# Editing a minibinder against SpoIIIJ-associated protein

The target was the bacterial SpoIIIJ-associated protein.

Target sequence: MTSTDETSGRRSQLEREGEVAADFLETLLDIADLDGDIDLDIDGDRAAVAVVDSDEGRVPRRLVGQDGRVLEALQELTRLAVQSATGERSRLMLDVAGHRAGRRSELAEAAQRAIQEVQESGEETSLEPMSAFERKVVHDEVLAAGLRSESSGSEPRRFVVVLPAAEGSQRTGQAETGTDTHESDAAEPGAEASDSTTEAESA

Its site was mostly helical, a hydrophobic surface including F24, L28, I31, V70, L77 and L80, bordered by charged residues such as D33, R62, E76 and R89. An 80-residue minibinder covered it with its second and third helices.

Starting design: REEIEEVWERFKREFDGEDYSNDEMKEFRRKINEFFDAFFEEFEKEGIEDKKAEEILKDLFDFLRRIAKKAEKREEKKAQ

Structure prediction before any mutation:
């Protein structure tokens, strides 16, 4: 009962979160008379839960909603259901019908187009408004390309601005040789921790 | 349409009237309301029968109420 139990205990906790989430979602789908199967995985330090097509039919778009509004609410409900069963806060990630994965690909493509425009013109360019999580995806892409980026505007219309590399800070493709890019805190404490950015929280 | 909203408003009053002092339960109620608002908006687009939608709503509310009840009991045990 030593260090190996610690690693197994962590994995077991995430697997339990996934199983509780799956039970919750399967019950909800059955009650709502909706098709879908639940895929479970572990992604880094979080349970990853996905509602995918079943043999009986496709997952309905109703579970995603316009701009993912239903999906966002469903993720929060699922986290709370897991917390009620386990007693501990859950940071699981929920996707439905590949909405988040597809959105991530769209954002990466948009970021690459903006990066190319900035590299060719030398002038900044802006992307359309997006959620805090989505802005993190774009910021990561821009950083990997050796450029800079900033978030601008106010929720719900906050967006990313892609900027050229700073004068005299050019890098030869190893822009992340330093290890202290605080990527993790840009979206959590100071950037509205919840993806439902229109919550009535003043902080 | 009107009946579904009246049923939902009744369930919301019943759920809000329960004595939950847990901040997480307040958040749960808020997210339930957002989910149902968005979810039934999609029902209107699909033209689902009102009677079936009312059954789904009732059963979903009962299910979510049971989950909230479990969460409340667990928090009471921790707080003593």
């Amino acid at each position: 009962m030593t260090s190996t139990d610690e690693t197994s205990g962590r994995r077991s906790q995430l697997e339990r979160e996934g199983e509780v989430a799956a039970d919750f979602l399967e019950t909800l789908l059955d009650i709502a008379d909706l098709d879908g199967d639940i895929d479970l995985d572990i992604d880094g330090d979080r349970a990853a839960v996905a509602v995918v097509d079943s043999d009986e039919g496709r997952v309905p778009r109703r579970l995603v909603g316009q701009d993912g509004r239903v999906l966002e609410a469903l993720q929060e409900l699922t986290r709370l259901a897991v917390q009620s069963a386990t007693g501990e806060r859950s940071r699981l990630m929920l996707d439905v019908a590949g909405h988040r994965a597809g959105r991530r690909s769209e954002l990466a493509e948009a970021a690459q187009r903006a990066i190319q425009e900035v590299q060719e013109s030398g002038e900044e360019t802006s992307l359309e408004p997006m959620s805090a999580f989505e802005r993190k995806v774009v910021h990561d892409e821009v950083l990997a390309a050796g450029l800079r980026s900033e978030s601008s505007g106010s929720e719900p219309r906050r967006f990313v601005v892609v900027l050229p590399a700073a004068e005299g800070s050019q890098r030869t493709g190893q822009a992340e040789t330093g290890t202290d890019t605080h990527e993790s805190d840009a979206a959590e404490p100071g950037a509205e921790a919840s993806d439902s950015t229109t919550e009535a929280e003043s902080a | 349409r009107e009946e579904i909203e009246e049923v939902w408003e009744r369930f919301k009053r019943e759920f809000d009237g329960e004595d939950y002092s847990n901040d997480e339960m307040k958040e749960f109620r808020r997210k339930i309301n957002e989910f149902f608002d968005a979810f039934f908006e999609e029902f209107e687009k699909e033209g689902i029968e009102d009677k079936k939608a009312e059954e789904i709503l009732k059963d979903l509310f009962d299910f979510l109420r049971r989950i909230a009840k479990k969460a409340e009991k667990r928090e009471e045990k921790k707080a003593q």

Every structure and binding effect here was computed, not measured. Each variant was built on the working design, the best so far, and compared with it. Edits were carried forward only where stated.

## 1. E42R+I67V

E42R+I67V scored far below the starting design and gave no reliable pose. Binder E42 had rested against target R62, and I67 against target F24 and A81. Arginine may have repelled R62, or valine may have left a gap.

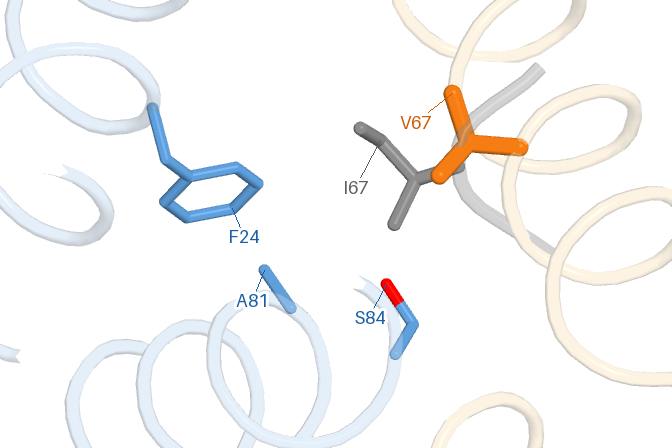
I67V near target F24, A81 and S84, laid onto the earlier pose, with the old side chain gray, the new orange and target residues blue. Each close-up shows one of several predicted models, with close polar atoms joined by dashes; the text goes by what most predictions agree on, which may be fewer bonds.

## 2. F35Y

F35Y made the modelled interaction much weaker, leaving the binder's placement uncertain. Binder F35 had nestled among target V70, A73, L74 and L77. The only addition was a hydroxyl, which probably found too little room or no hydrogen-bonding partner there.

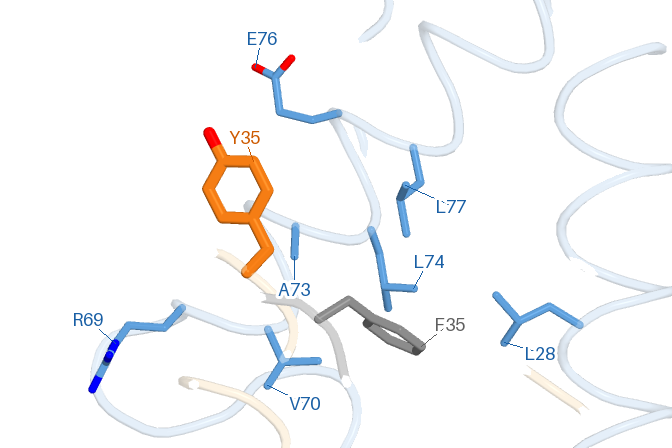
F35Y among target V70, A73, L74 and L77.

## 3. E27R+F43M

E27R+F43M scored above the starting design and became the working design. Binder E27 had made no lasting contact, whereas arginine lay against target L80, despite the like charge of target R89 nearby. M43 only grazed target R62, where phenylalanine had packed, but binder E46 now met R62 and binder K31 reached L80. Neither edit could be credited separately.

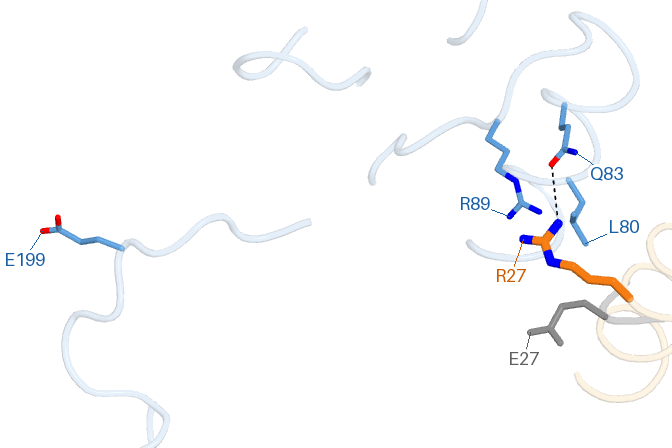
E27R near target L80, Q83 and R89.

## 4. R27A+E42D

With R27A+E42D the score fell far below the working design, and no dependable pose emerged. Alanine removed the long side chain that had covered target L80. Binder E42 had touched target R62 and G65 and hydrogen-bonded to the backbone of Q66. Aspartate kept the charge but perhaps lacked the reach.

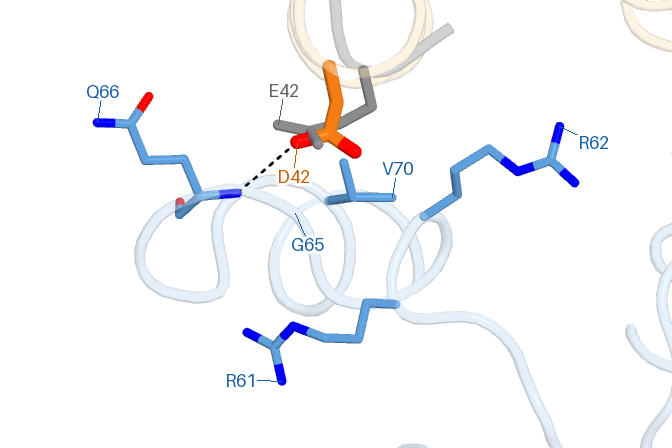
E42D near target R62, G65 and Q66.

## 5. F35H+I67N

The modelled interaction became far weaker with F35H+I67N, and the pose was unresolved. Both edits put polar groups on hydrophobic surface, histidine at target V70, L74 and L77, asparagine at target F24 and A81. Burying either could have been costly.

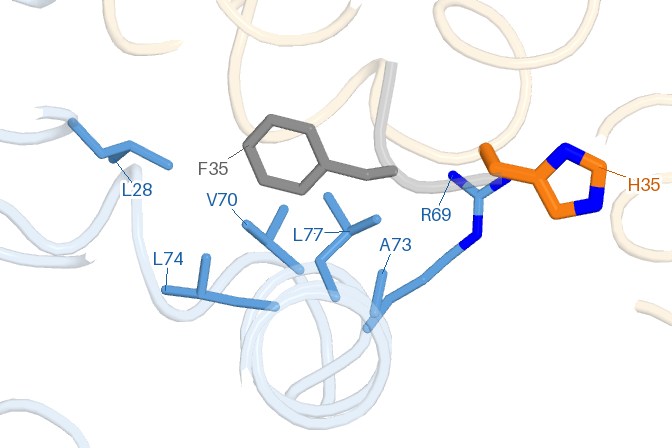
F35H laid onto the earlier pose, near target V70, A73, L74 and L77.

## 6. F28M+I67Q

F28M+I67Q scored below the working design. Binder M28 kept phenylalanine's contact with target L80. Q67 still touched target F24 but lost A81 and a backbone hydrogen bond to S84, and binder K78 lost its bond to target G87. The contacts made glutamine the likelier cause.

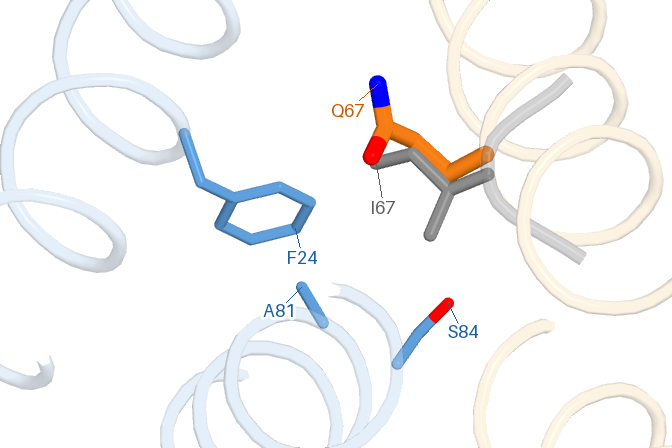
I67Q beside target F24, A81 and S84.

## 7. I48V+A71L

I48V+A71L made the modelled interaction stronger, and both edits were carried forward. In a binder loop, V48 largely withdrew from target R62. Binder L71 kept alanine's contacts with target S84 and extended to Q83. That extra coverage plausibly helped, though leucine was not tested alone.

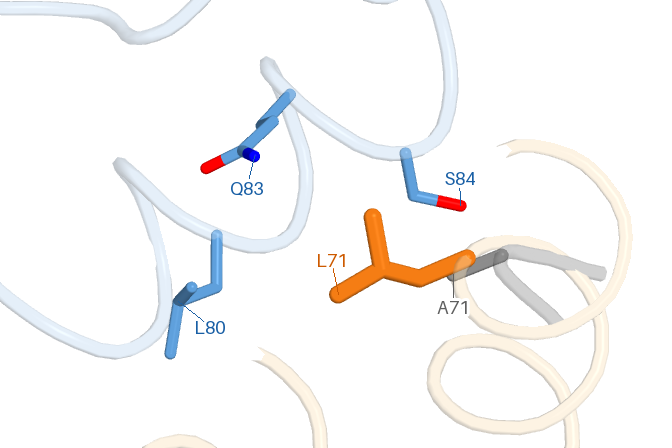
A71L near target L80, Q83 and S84.

## 8. D59P+L71F

D59P+L71F scored about level with the working design. Binder P59 packed against target I31, which aspartate had only brushed, though proline can strain a helix. F71 repeated leucine's contacts with target Q83 and S84, while binder R74 moved its hydrogen bond from target S84 to T86.

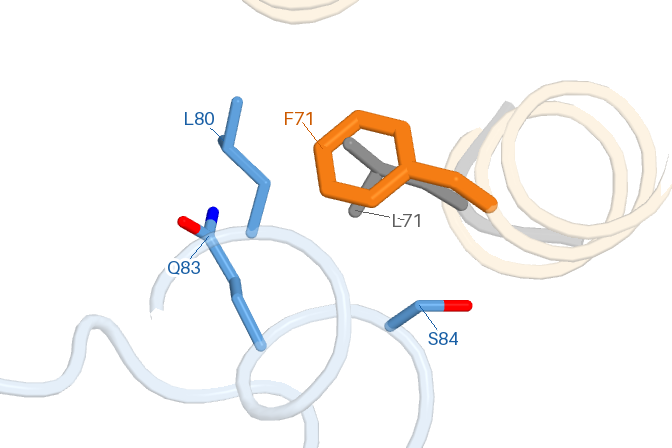
L71F near target L80, Q83 and S84.

## 9. A38M+L60N

A38M+L60N landed far below the working design, without a trustworthy pose. Binder A38 had sat against target R69 and V70, and L60 against target L28 and I31. Methionine may have crowded the first spot, or asparagine may have spoiled hydrophobic packing at the second.

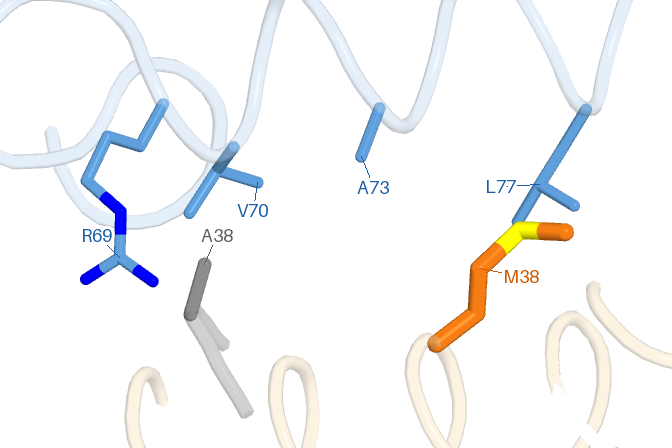
A38M laid onto the earlier pose, near target R69, V70, A73 and L77.

## 10. E41A+K52R

E41A+K52R left the modelled interaction essentially unchanged. Binder A41 gave up glutamate's salt bridge to target R69, while R52 formed one with target D33, which lysine had scarcely reached. The two effects may have cancelled, or both may have been small.

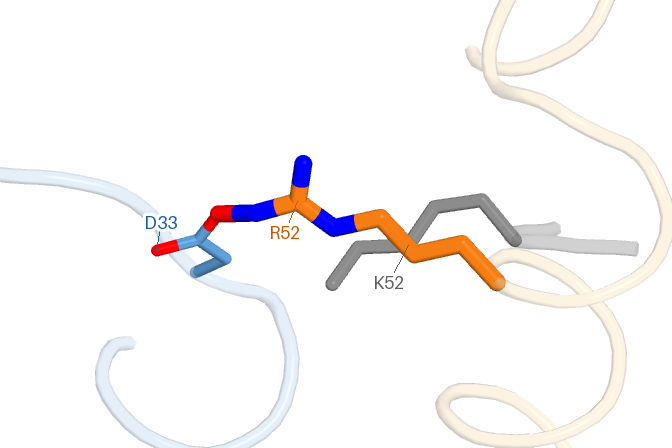
K52R beside target D33.

## 11. E34L+E75K

The score dropped below the working design with E34L+E75K. Binder position 34 only skimmed target A73 either way, and position 75 lost a faint contact with target Q83. Elsewhere, salt bridges from binder E24 to target R89 and binder R27 to target E76 disappeared. Removing two acidic groups may have acted indirectly, since the local contacts explained little.

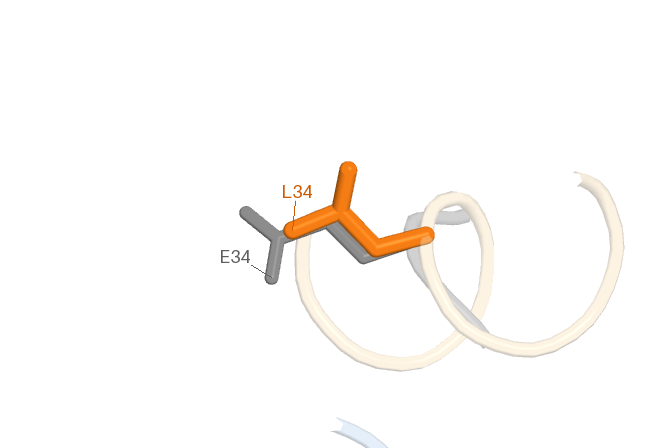
E34L, with no target residue close enough to be drawn.

## 12. K31Y+A38Q

K31Y+A38Q roughly tied with the working design. Binder Y31 stayed on target E76 and traded L80 for L77, while binder R27 picked up L80. Q38 kept alanine's contacts with target R69 and V70. This room for a longer side chain shifted suspicion in variant 9 toward L60N.

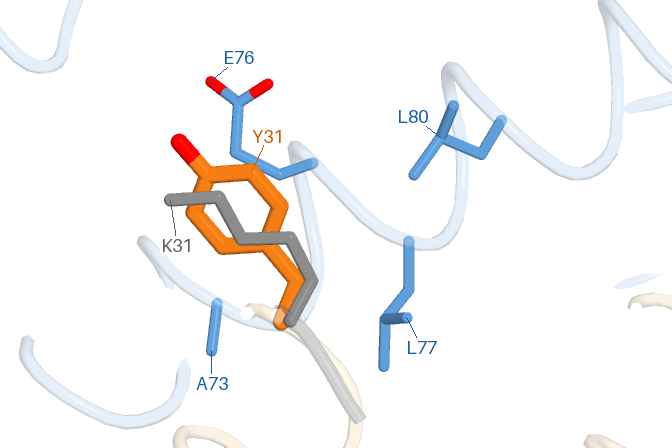
K31Y near target A73, E76, L77 and L80.

## 13. K45Q+F63Y

The modelled interaction held steady with K45Q+F63Y. Binder Q45 lost lysine's hydrogen bond to target Q66. Y63 remained on target F24, T27 and I31 but no longer met L28. Unlike position 35, this spot accepted a hydroxyl, perhaps because it could point toward water.

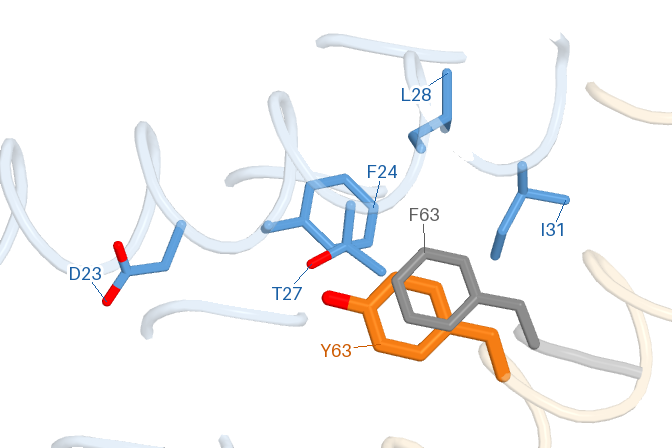
F63Y near target F24, T27, L28 and I31, with the old binder laid onto the new pose.

## 14. K31A

K31A alone scored above the working design and replaced it. Binder A31 touched target E76 and L77 instead of E76 and L80, and binder R27 settled on L80, although binder I67 and L71 lost backbone hydrogen bonds to target S84. Tyrosine had produced the same contact swap without a gain, so alanine's small size or helix preference may have mattered.

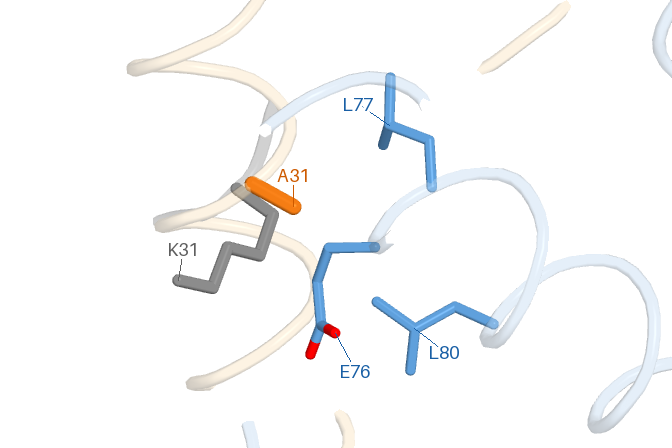
K31A near target E76, L77 and L80.

## 15. F28M+F39Y

F28M+F39Y made no real difference to the score. Binder M28 covered target L77 and L80 as phenylalanine had, further implicating I67Q in variant 6. Y39 gained a hydrogen bond to target R62 but lost contact with A32, apparently an even trade.

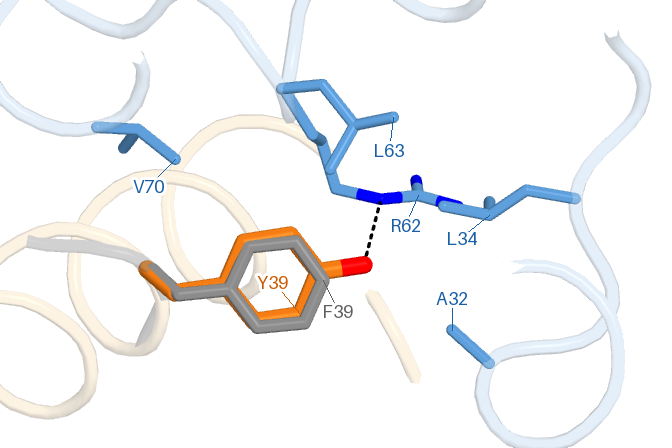
F39Y near target A32, L34 and R62.

## 16. K73R+K78R

With K73R+K78R the modelled interaction stayed much the same. Binder position 73 had no lasting target contact before or after, and R78 lost lysine's hydrogen bond to the backbone of target G87. That peripheral bond seemed to contribute little.

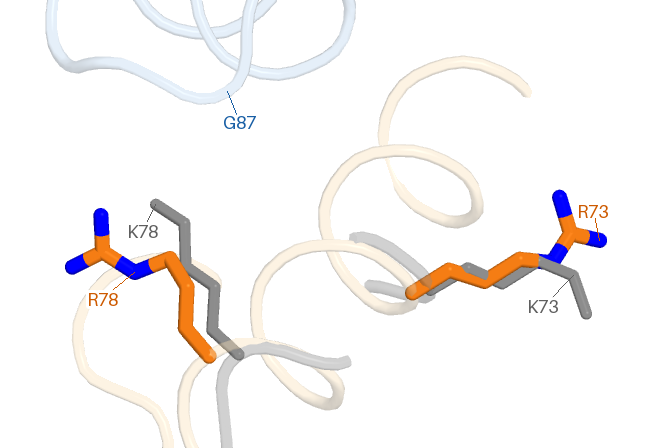
K78R and K73R, shown with target G87.

## 17. F28M+K78R

F28M+K78R scored on a par with the working design. This time binder M28 held target L80 but not L77, and R78 kept the hydrogen bond to target G87. Both contacts came and went between variants with little effect.

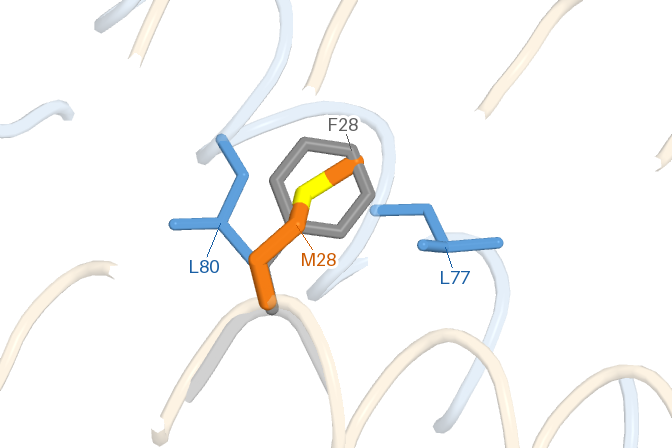
F28M beside target L77 and L80.

## The final design and what the target wanted

The best design was variant 14, carrying E27R+K31A+F43M+I48V+A71L. It scored far above the start, with a confidently predicted interface.

Final design: REEIEEVWERFKREFDGEDYSNDEMKRFRRAINEFFDAFFEEMEKEGVEDKKAEEILKDLFDFLRRIAKKLEKREEKKAQ

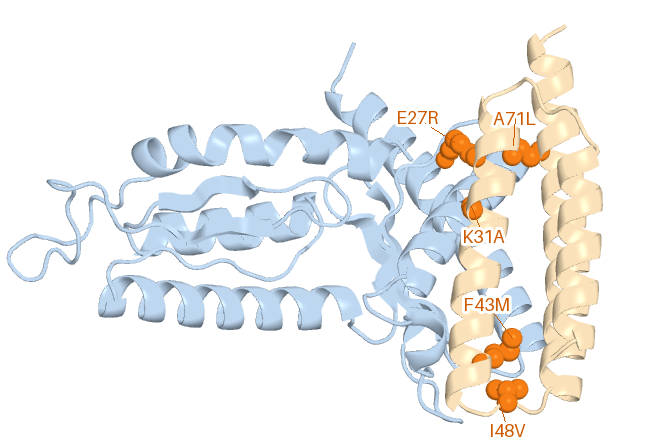
The final complex, with the target pale blue, the binder pale orange and side chains that differ from the start as orange spheres.

The predictions favored a hydrophobic center: binder F35 among target V70, A73, L74 and L77, L60 on target L28 and I31, and I67 on target F24 and A81. Beside it, binder position 28 accepted phenylalanine or methionine, positions 39 and 63 either phenylalanine or tyrosine, and position 71 leucine or phenylalanine.

Around that center, they favored alanine at binder position 31, arginine at 27 reaching target E76 and L80, and glutamate at 42 facing target R62 and Q66. Outer polar contacts at binder positions 41, 45, 52 and 78 appeared more adjustable.

They argued against polar groups at binder positions 35, 60 and 67, against shortening I67 or E42 or reversing the latter's charge, and against removing E34 and E75 together. Of these warnings, only the one against tyrosine at position 35 rested on a single edit.